The target was the bacterial molybdenum-pterin-binding protein MopA.

Target sequence: MRAKEGTVVPIKPKPGAKASGLARLSPRLRIVFGNAARLGPGKIDLLEAIGRTGSISAAGRELGMSYRRAWVLVDAVNKMFTRPLVTATTGGVQGGGAQLTDFGRAVVAAYRRVEARTLDAIREELAPFGPAIAGE

Starting minibinder sequence: GSEAQDHALFDRLYFLYKEIKAATDPEERRALLEELKAVYRERAPLIEDPERARESRENYEEFLAEIAAQAA

The predicted pose of the binder on its target:
């Protein structure tokens, strides 16, 4: 029974070396606005899928969402700012569709840049604890 | 195919819903509502999964009830 209380010496990994657990970190950021709106990975994933598929319905199916869930999320993102993120596409292949607005694309890009910088900061701060991450 | 048509009609239902909610002209709103009903009717038989078909019907009925309540 020998505990080293009061002294913590973090194990510092080598620069450029990546522990398996640290290399696979995936932060789940939720940004809460003053109006209580929440922008998180679920909404961003849906927006990106709309950009790829050209359809709210197809994007929701790609992500395994119910029809109601996809509907609710698009409505929420379009109320989050004073400008819409998702708009109808006229002249789509099947006479319908959806697309990101320029504003929507800018918001998604900004979120992903914040996520990437946050991940870098998390990796830096958790580097001393990498060897102690459970589940490896 | 029928899957792509399902997706397109769903997207049209969503934007019709938004337009109806935003419309201030009663005649325009009534016409949009008739279009939404027509799109729903066209889409309903394309939904092969019974649980997804029920979900679609429930969402549609909830929207109609919401619109009726607003007219009061």
């Amino acid at each position: 029974m020998r505990a080293k209380e009061g002294t913590v010496v973090p194990i510092k990994p080598k620069p450029g070396a990546k522990a398996s657990g640290l290399a696979r970190l995936s932060p789940r950021l939720r940004i809460v606005f003053g109006n209580a709106a929440r922008l998180g990975p679920g909404k961003i994933d849906l927006l990106e899928a709309i950009g790829r598929t050209g359809s709210i319905s197809a994007a929701g199916r790609e992500l395994g969402m119910s029809y109601r869930r996809a509907w609710v999320l698009v409505d929420a993102v379009n109320k989050m700012f004073t400008r819409p993120l998702v708009t109808a596409t006229t002249g789509g292949v099947q006479g319908g569709g959806a697309q990101l607005t320029d504003f929507g694309r800018a918001v998604v890009a900004a979120y992903r840049r914040v996520e990437a910088r946050t991940l870098d900061a998390i990796r830096e701060e958790l580097a001393p604890f990498g060897p102690a991450i459970a589940g490896e | 195919g029928s899957e792509a048509q399902d997706h397109a009609l769903f997207d049209r239902l969503y934007f019709l819903y938004k337009e109806i909610k935003a419309a201030t002209d009663p005649e325009e709103r009534r016409a949009l509502l008739e279009e939404l009903k027509a799109v729903y009717r066209e889409r309903a038989p394309l939904i092969e999964d019974p649980e997804r078909a029920r979900e679609s019907r429930e969402n549609y009925e909830e929207f109609l009830a919401e619109i009726a309540a607003q007219a009061a």

All structures and effects described here came from computational prediction, and none was confirmed by experiment.

Step 1 made His7Tyr+Leu13Gly+Ile47Val+Glu62Gln, and according to the prediction this variant bound far worse than the starting design, which remained the current lead. Binder His7 had hydrogen-bonded to target Ser57, binder Leu13 had rested on target Trp71, and binder Glu62 had formed a salt bridge with target Arg68, while the loop residue Ile47 was peripheral. The variant could not be placed reliably, so its new contacts were unknown. Losing a charge pair and putting flexible glycine in a helix were both plausible costs.

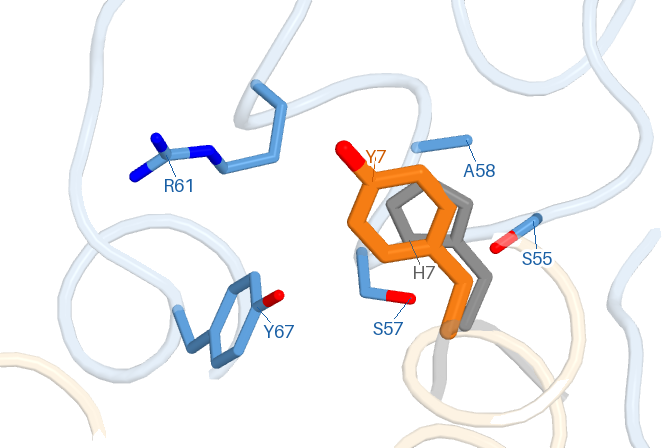
His7Tyr is shown with the old side chain in gray, the new one in orange, and target residues including Ser57, Ala58 and Arg61 in blue. Each close-up shows one of several predicted models, with close polar atoms joined by dashes; the description keeps to bonds found in a majority of the models.

In step 2, His7Thr+Phe15Ile was predicted to be strongly detrimental to binding. Phe15, on the binder's first helix, had filled a patch formed by target Ile56, Thr87, Ala88 and Ala98. No convincing complex emerged. Both mutations exchanged rings for smaller, beta-branched side chains, which may have covered the target less well.

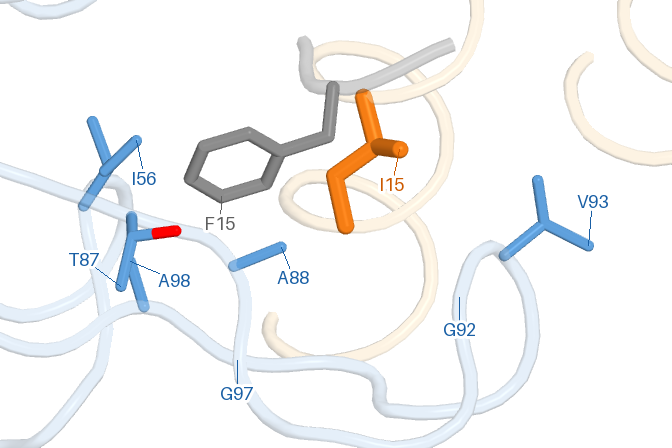
Phe15Ile is shown with target Ile56, Thr87, Ala88 and Ala98.

My read on the prediction for step 3, Gln5Glu+Tyr17Gln+Arg43Tyr+Glu55Met, was a large loss in affinity. Binder Arg43 had hydrogen-bonded to target Tyr67, and binder Glu55 to target Ser66 and the backbone of Tyr67 and Arg68. Methionine was a poor substitute for such a hydrogen-bond acceptor, but with the binding mode unresolved, no single mutation could be blamed.

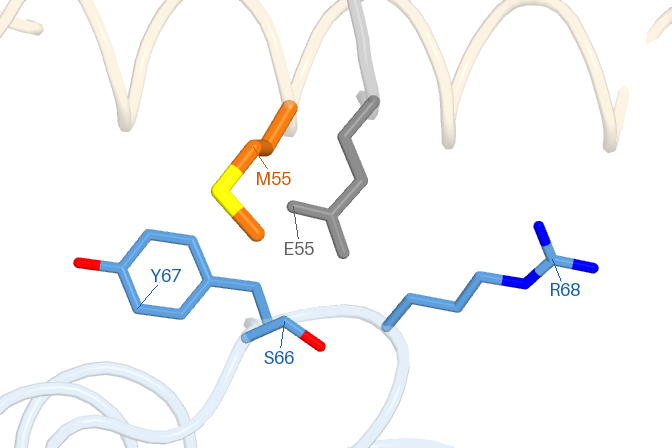
Glu55Met is shown with target Ser66, Tyr67 and Arg68.

What Ala4Lys+Glu55Ser did to modelled binding in step 4, relative to the current lead, was reduce it. Binder Ala4 had only grazed target Gln94, and neither new residue kept a consistent contact. Serine, on the third helix, was probably too short to reach the target groups that glutamate had bonded to.

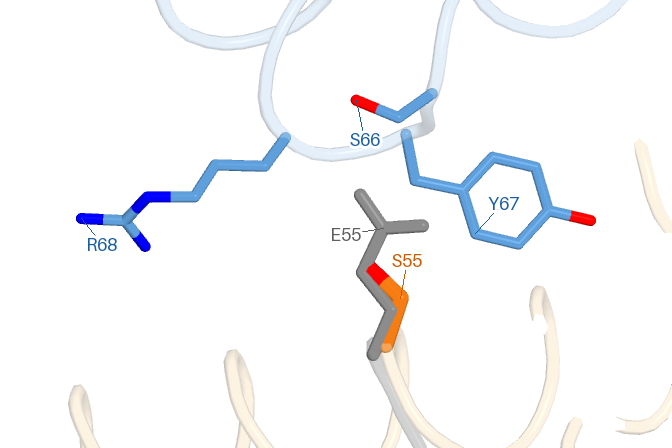
Glu55Ser is shown beside target Ser66, Tyr67 and Arg68.

Step 5 tried Phe15Tyr+Lys18Asp+Ile47Phe+Glu55Trp, which by the prediction bound far worse than the current lead. Binder Lys18 had formed a salt bridge with target Asp75, so aspartate may have turned attraction into repulsion. The other mutations all added bulk, though the modelled complex was too uncertain to reveal any crowding.

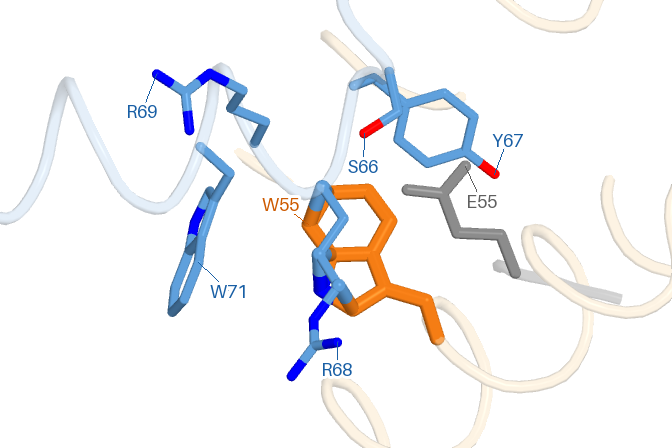
Glu55Trp is shown with target Ser66, Tyr67, Arg68, Arg69 and Trp71.

In step 6, Gly1Trp+Gln5Glu+Ser56Leu+Asn59Leu was computed to be beneficial for binding. On the binder's third helix, Asn59 had hydrogen-bonded to target Arg68. Leu59 gave up that bond but lay against both Arg68 and Trp71 of the target, suggesting that a nonpolar side chain suited the arginine's aliphatic stem and the tryptophan ring. Binder Trp1 and Leu56 made no lasting contact, and Glu5 only brushed target Val93 and Gln94. Some first-helix contacts slipped, including that of binder Tyr17 with target Trp71. Leu59 was the likeliest contributor, although it was not tested alone, and all four mutations were carried into the current lead.

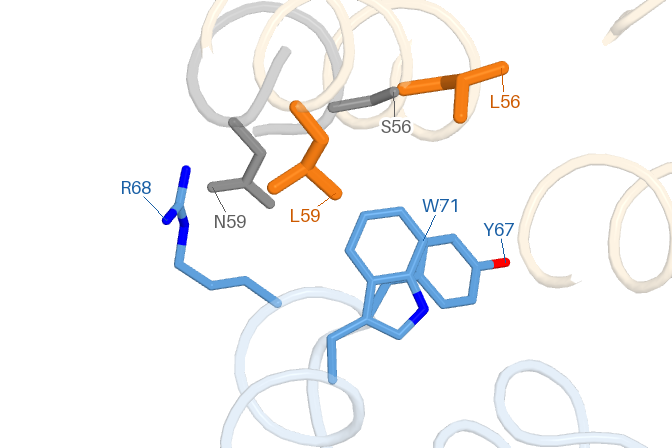
Asn59Leu and Ser56Leu are shown with target Tyr67, Arg68 and Trp71.

I read step 7, Phe10Ser+Tyr14Val, as a large predicted loss in affinity. Between them, these first-helix rings had covered target Ile56, Tyr67, Trp71 and Val74. Binder Ser10 retained only target Tyr67, and binder Val14 only target Trp71. A new hydrogen bond from binder Arg52 to target Ser57 apparently could not repay the lost hydrophobic packing.

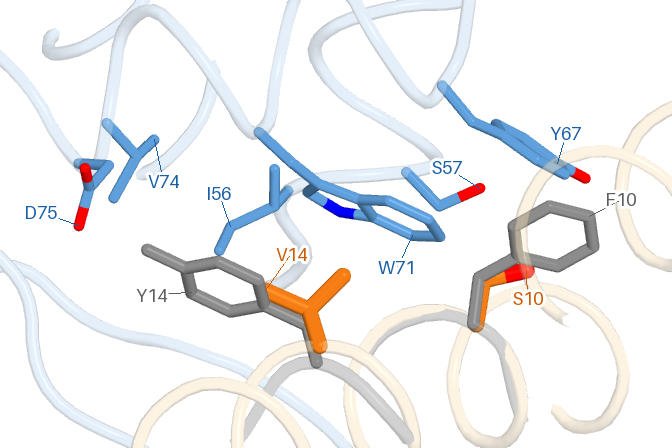
Tyr14Val and Phe10Ser are shown with target Ile56, Tyr67, Trp71 and Val74.

What Arg43Lys+Arg52Asn did to predicted binding in step 8 was essentially nothing. Binder Lys43 still hydrogen-bonded to target Gln94. Binder Asn52 kept a hydrogen bond to target Tyr67 and replaced a like-charge encounter with target Arg61 by another hydrogen bond, but lost the arginine's packing against Tyr67. These effects may have cancelled, and neither mutation was kept.

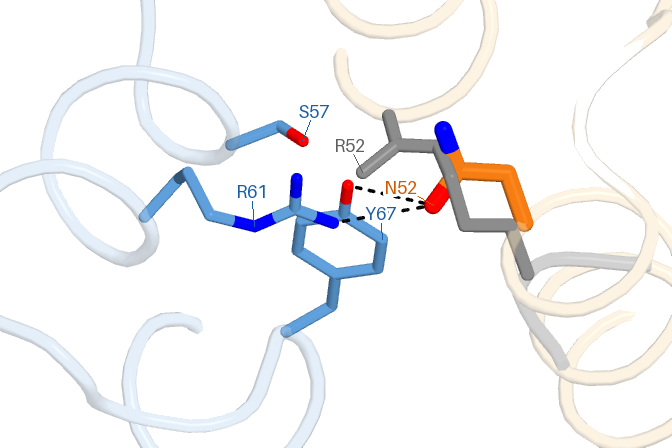
Arg52Asn is shown with target Ser57, Arg61 and Tyr67.

According to the prediction, the step 9 variant, Glu3Tyr+Phe10His+Arg12Ser+Glu55Phe, bound far worse than the current lead. It removed binder Glu3's salt bridge with target Arg61, shortened binder Arg12 where it met target Gly95, and put a more polar ring where binder Phe10 had touched target Tyr67 and Trp71. Binder Glu55's bond to the target backbone was also given up. No dependable arrangement was found to separate these possible costs.

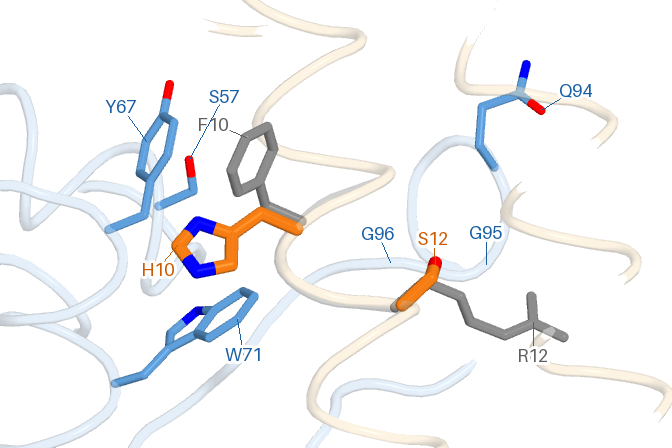
Phe10His and Arg12Ser are overlaid on the earlier design's pose, with target Tyr67, Trp71, Gln94 and Gly95.

For modelled binding, Tyr17Gln+Gln70Glu in step 10 was beneficial. Binder Tyr17 had lost regular contact with the target, whereas Gln17 settled against target Trp71, perhaps because a slimmer, flexible side chain fitted more easily. Binder Asp11 also gained contacts with target Gly96 and Gly97, and binder Tyr14 with target Asp75, although binder Phe63 left target Trp71. Binder position 70 stayed out of the interface. Both mutations joined the current lead. Tyr17Gln had also been part of step 3, a reminder that a losing combination does not condemn each of its members.

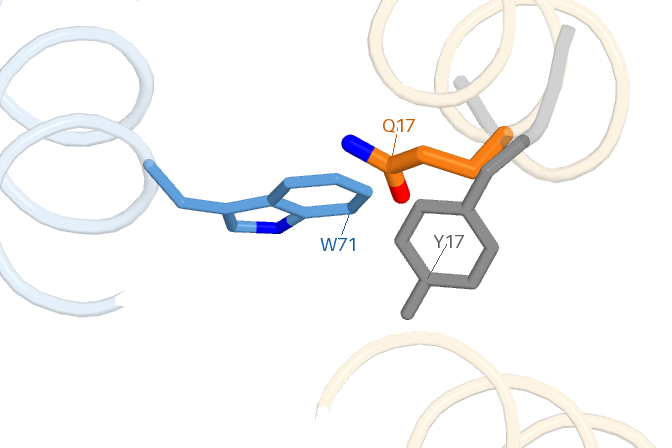
Tyr17Gln is shown with target Trp71.

My read on Phe15Arg+Leu56Pro, in step 11, was a steep drop in expected affinity. Binder Phe15 had occupied the largely nonpolar patch around target Ala88, and binder Leu56 by now leaned on target Tyr67. The variant had no trustworthy placement. Burying a charge is costly and proline disrupts helices, so either mutation could have been responsible.

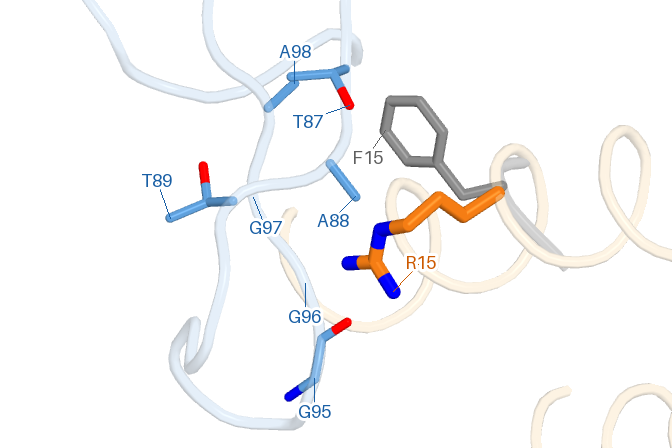
Phe15Arg is overlaid on the earlier design's pose, with target Thr87, Ala88 and Ala98.

The effect of Phe10Gln+Leu59Glu in step 12 was to reduce computed binding sharply. Binder Gln10 still touched target Ser57 and Tyr67, but no longer Ile56 or Trp71. Binder Glu59 gained a salt bridge with target Arg68 and stayed against Trp71. The surface around that tryptophan seemed to reward nonpolar coverage more than an added charge pair.

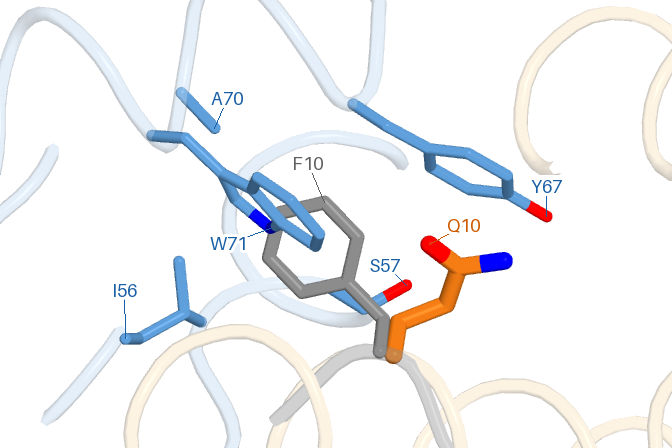
Phe10Gln is shown with target Ile56, Ser57, Tyr67 and Trp71.

Step 13 introduced His7Leu+Arg12Gln+Tyr14Phe+Phe15Asp, which was predicted to bind far worse than the current lead. Binder Tyr14 had hydrogen-bonded to the backbone of target Asp75, which a phenylalanine side chain cannot do, and binder His7 had bonded to target Ser57 and Ala58. A charged aspartate in place of binder Phe15 looked especially unsuitable, but the structure was too uncertain to confirm this.

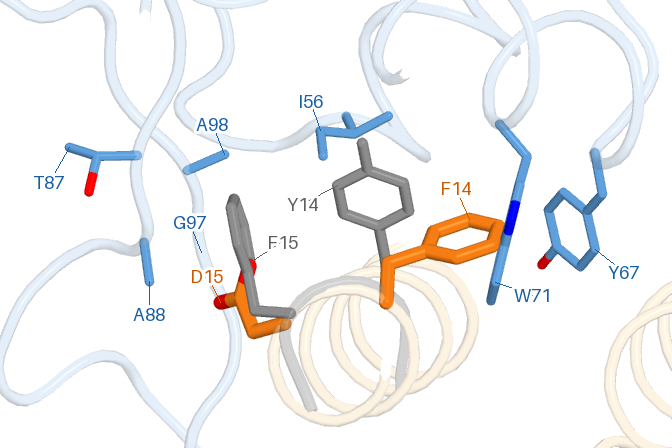
Tyr14Phe and Phe15Asp are overlaid on the earlier design's pose, with target Ile56, Trp71, Thr87 and Ala88.

In step 14, Asp6Leu+His7Phe+Phe10Ile+Tyr14Leu was detrimental to predicted binding. Binder Phe7 preserved the histidine's packing without its hydrogen bonds, and Leu6 made no stable contact. Binder Ile10 lost target Ile56 and Trp71, while binder Leu14 lost target Ile56, Val74 and Asp75 and picked up Tyr67. Binder Asp11 gained some bonds, but Phe15 lost part of its patch. Hydrophobicity alone seemed insufficient here, with ring shape and polar groups probably mattering too.

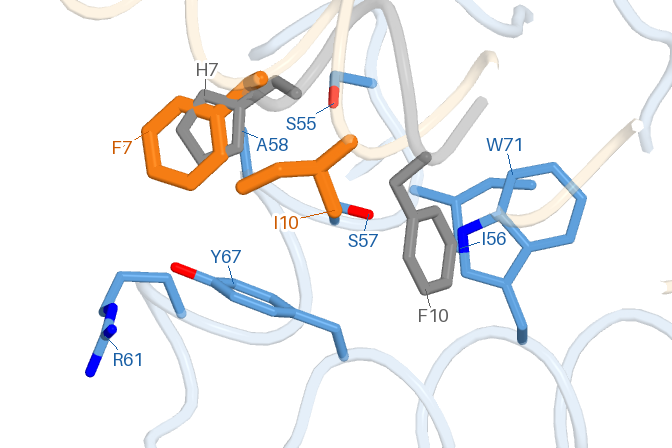
His7Phe and Phe10Ile are shown with target Ile56, Ser57, Arg61, Tyr67 and Trp71.

I read the prediction for step 15, His7Tyr+Asp11Arg+Tyr14Leu+Glu58Asp, as a large loss in affinity. Binder Asp11 had hydrogen-bonded to target Ser55 and the backbone of Ile56, Ser57 and Gly97, whereas binder Glu58 had hardly reached the target. A cradle of hydroxyl and backbone groups suits a small anion, so a long, positive arginine was probably a poor match. The new contacts could not be established.

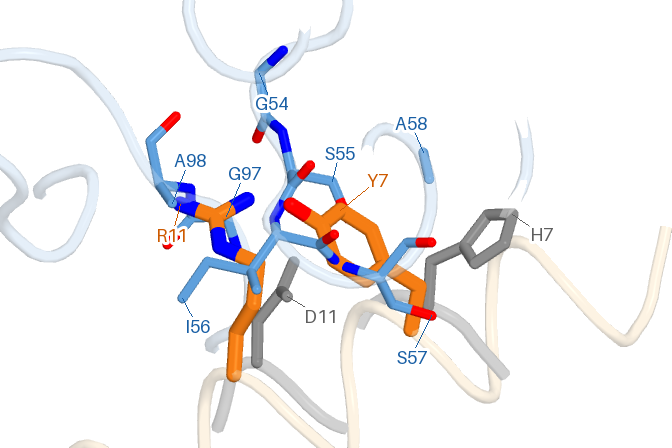
Asp11Arg and His7Tyr are overlaid on the earlier design's pose, with target Ser55, Ile56, Ser57 and Gly97.

In step 16, Leu13Ile+Glu55Asp did essentially nothing to modelled binding. Binder Ile13 sat more firmly against target Trp71, while the shorter binder Asp55 lost the bond to the backbone of target Tyr67. Binder Arg52 gained a hydrogen bond to target Ser57. Gains and losses plausibly balanced, and the current lead was unchanged.

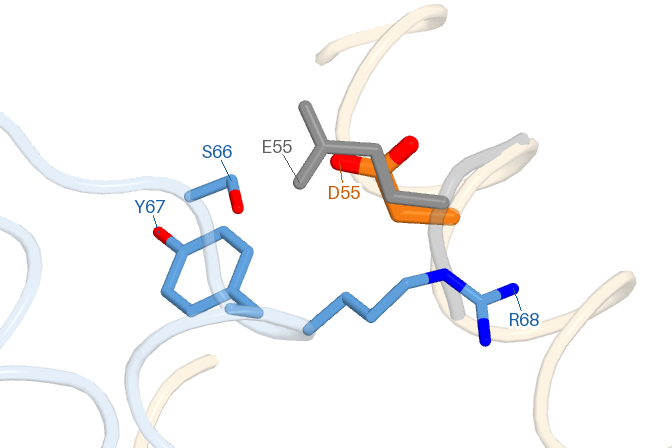
Glu55Asp is shown with target Ser66, Tyr67 and Arg68.

According to the prediction, the Ile20Val+Glu35Arg variant of step 17 bound better than the current lead, and both mutations were kept. These positions, on the binder's first and second helices, had no persistent target contact before or after. Elsewhere, binder Asp11 gained a hydrogen bond to target Ser57 and lost one to Gly97, while binder His7 lost its bond to target Ser57 and reached Tyr67. An indirect effect on helix packing or charge was possible, but the contacts did not explain the gain.

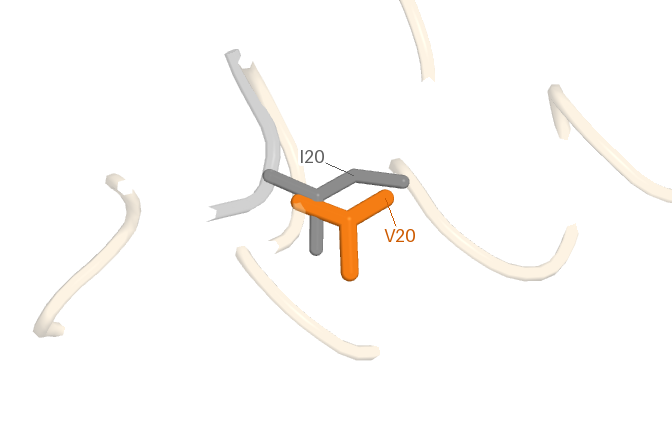
Ile20Val is shown with no target residue near enough to be drawn.

For computed binding, Arg43Lys+Ala44Gly in step 18 was neutral, and it was not carried forward. As in step 8, binder Lys43 maintained a hydrogen bond to target Gln94, suggesting that either long, basic side chain could serve. Neither alanine nor glycine at binder position 44 engaged the target.

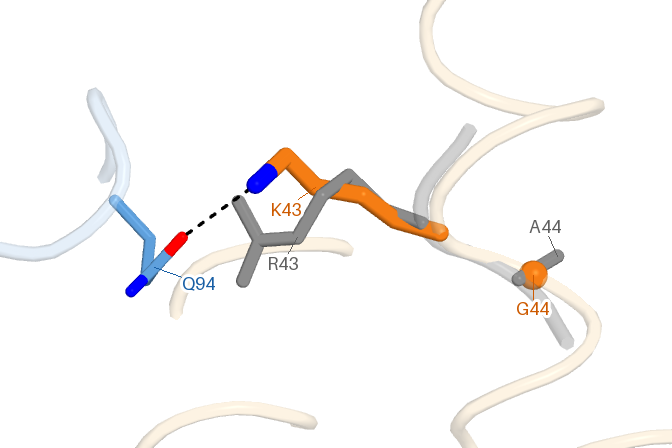
Arg43Lys and Ala44Gly are shown with target Gln94.

My read on step 19, Asp11Ala+Arg12Glu+Arg43Lys+Leu59Met, was a large loss in predicted affinity. Alanine removed the binder carboxylate held by target Ser55, Ile56 and Ser57, and glutamate reversed the charge of binder Arg12, which had bonded to the backbone of target Gln94. No credible complex was obtained. Since binder Lys43 had been tolerated and Met59 remained nonpolar, the first two mutations were the likelier causes.

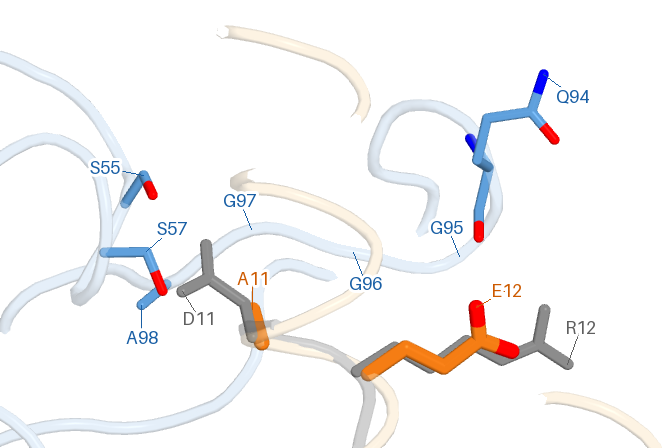
Asp11Ala and Arg12Glu are overlaid on the earlier design's pose, with target Ser55, Ser57, Gln94 and Gly95.

The best design overall came from step 17 and was predicted to bind far better than the start, with a confidently modelled interface. It carried Gly1Trp+Gln5Glu+Tyr17Gln+Ile20Val+Glu35Arg+Ser56Leu+Asn59Leu+Gln70Glu.

Final sequence: WSEAEDHALFDRLYFLQKEVKAATDPEERRALLERLKAVYRERAPLIEDPERARELRELYEEFLAEIAAEAA

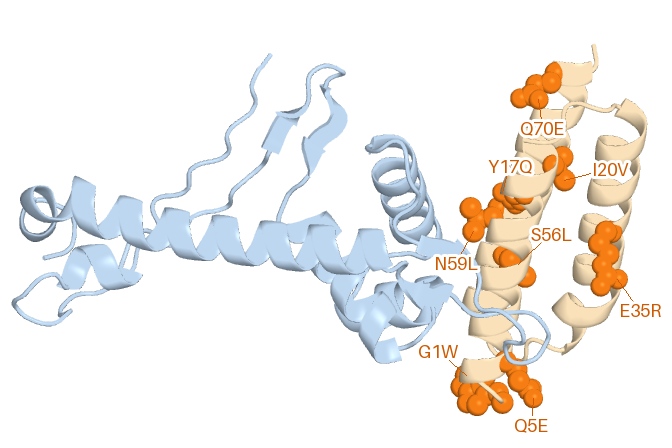
The whole final complex is shown with the target in pale blue, the binder in pale orange, and side chains that differ from the start as orange spheres.

The predictions favored a binder whose first helix carried most of the interface. They favored a small acid, Asp11, against target Ser55, Ile56 and Ser57, with rings around it: binder His7 by target Ala58 and Arg61, binder Phe10 on target Tyr67 and Trp71, binder Tyr14 reaching target Val74 and Asp75, and binder Phe15 in the patch around target Ala88. Further coverage of target Trp71 by binder Leu59 and Gln17 accompanied gains. At the edges, the best design paired binder Lys18 with target Asp75 and binder Glu62 with target Arg68, while binder positions 43, 52 and 55 tolerated lysine, asparagine and aspartate, respectively.

The predictions disfavored variants that replaced binder Asp11 or any of those four rings, put bulky nonpolar residues or serine at position 55, or placed proline in the third helix. Because mutations always came in combinations, each of these preferences remained an inference about computed binding.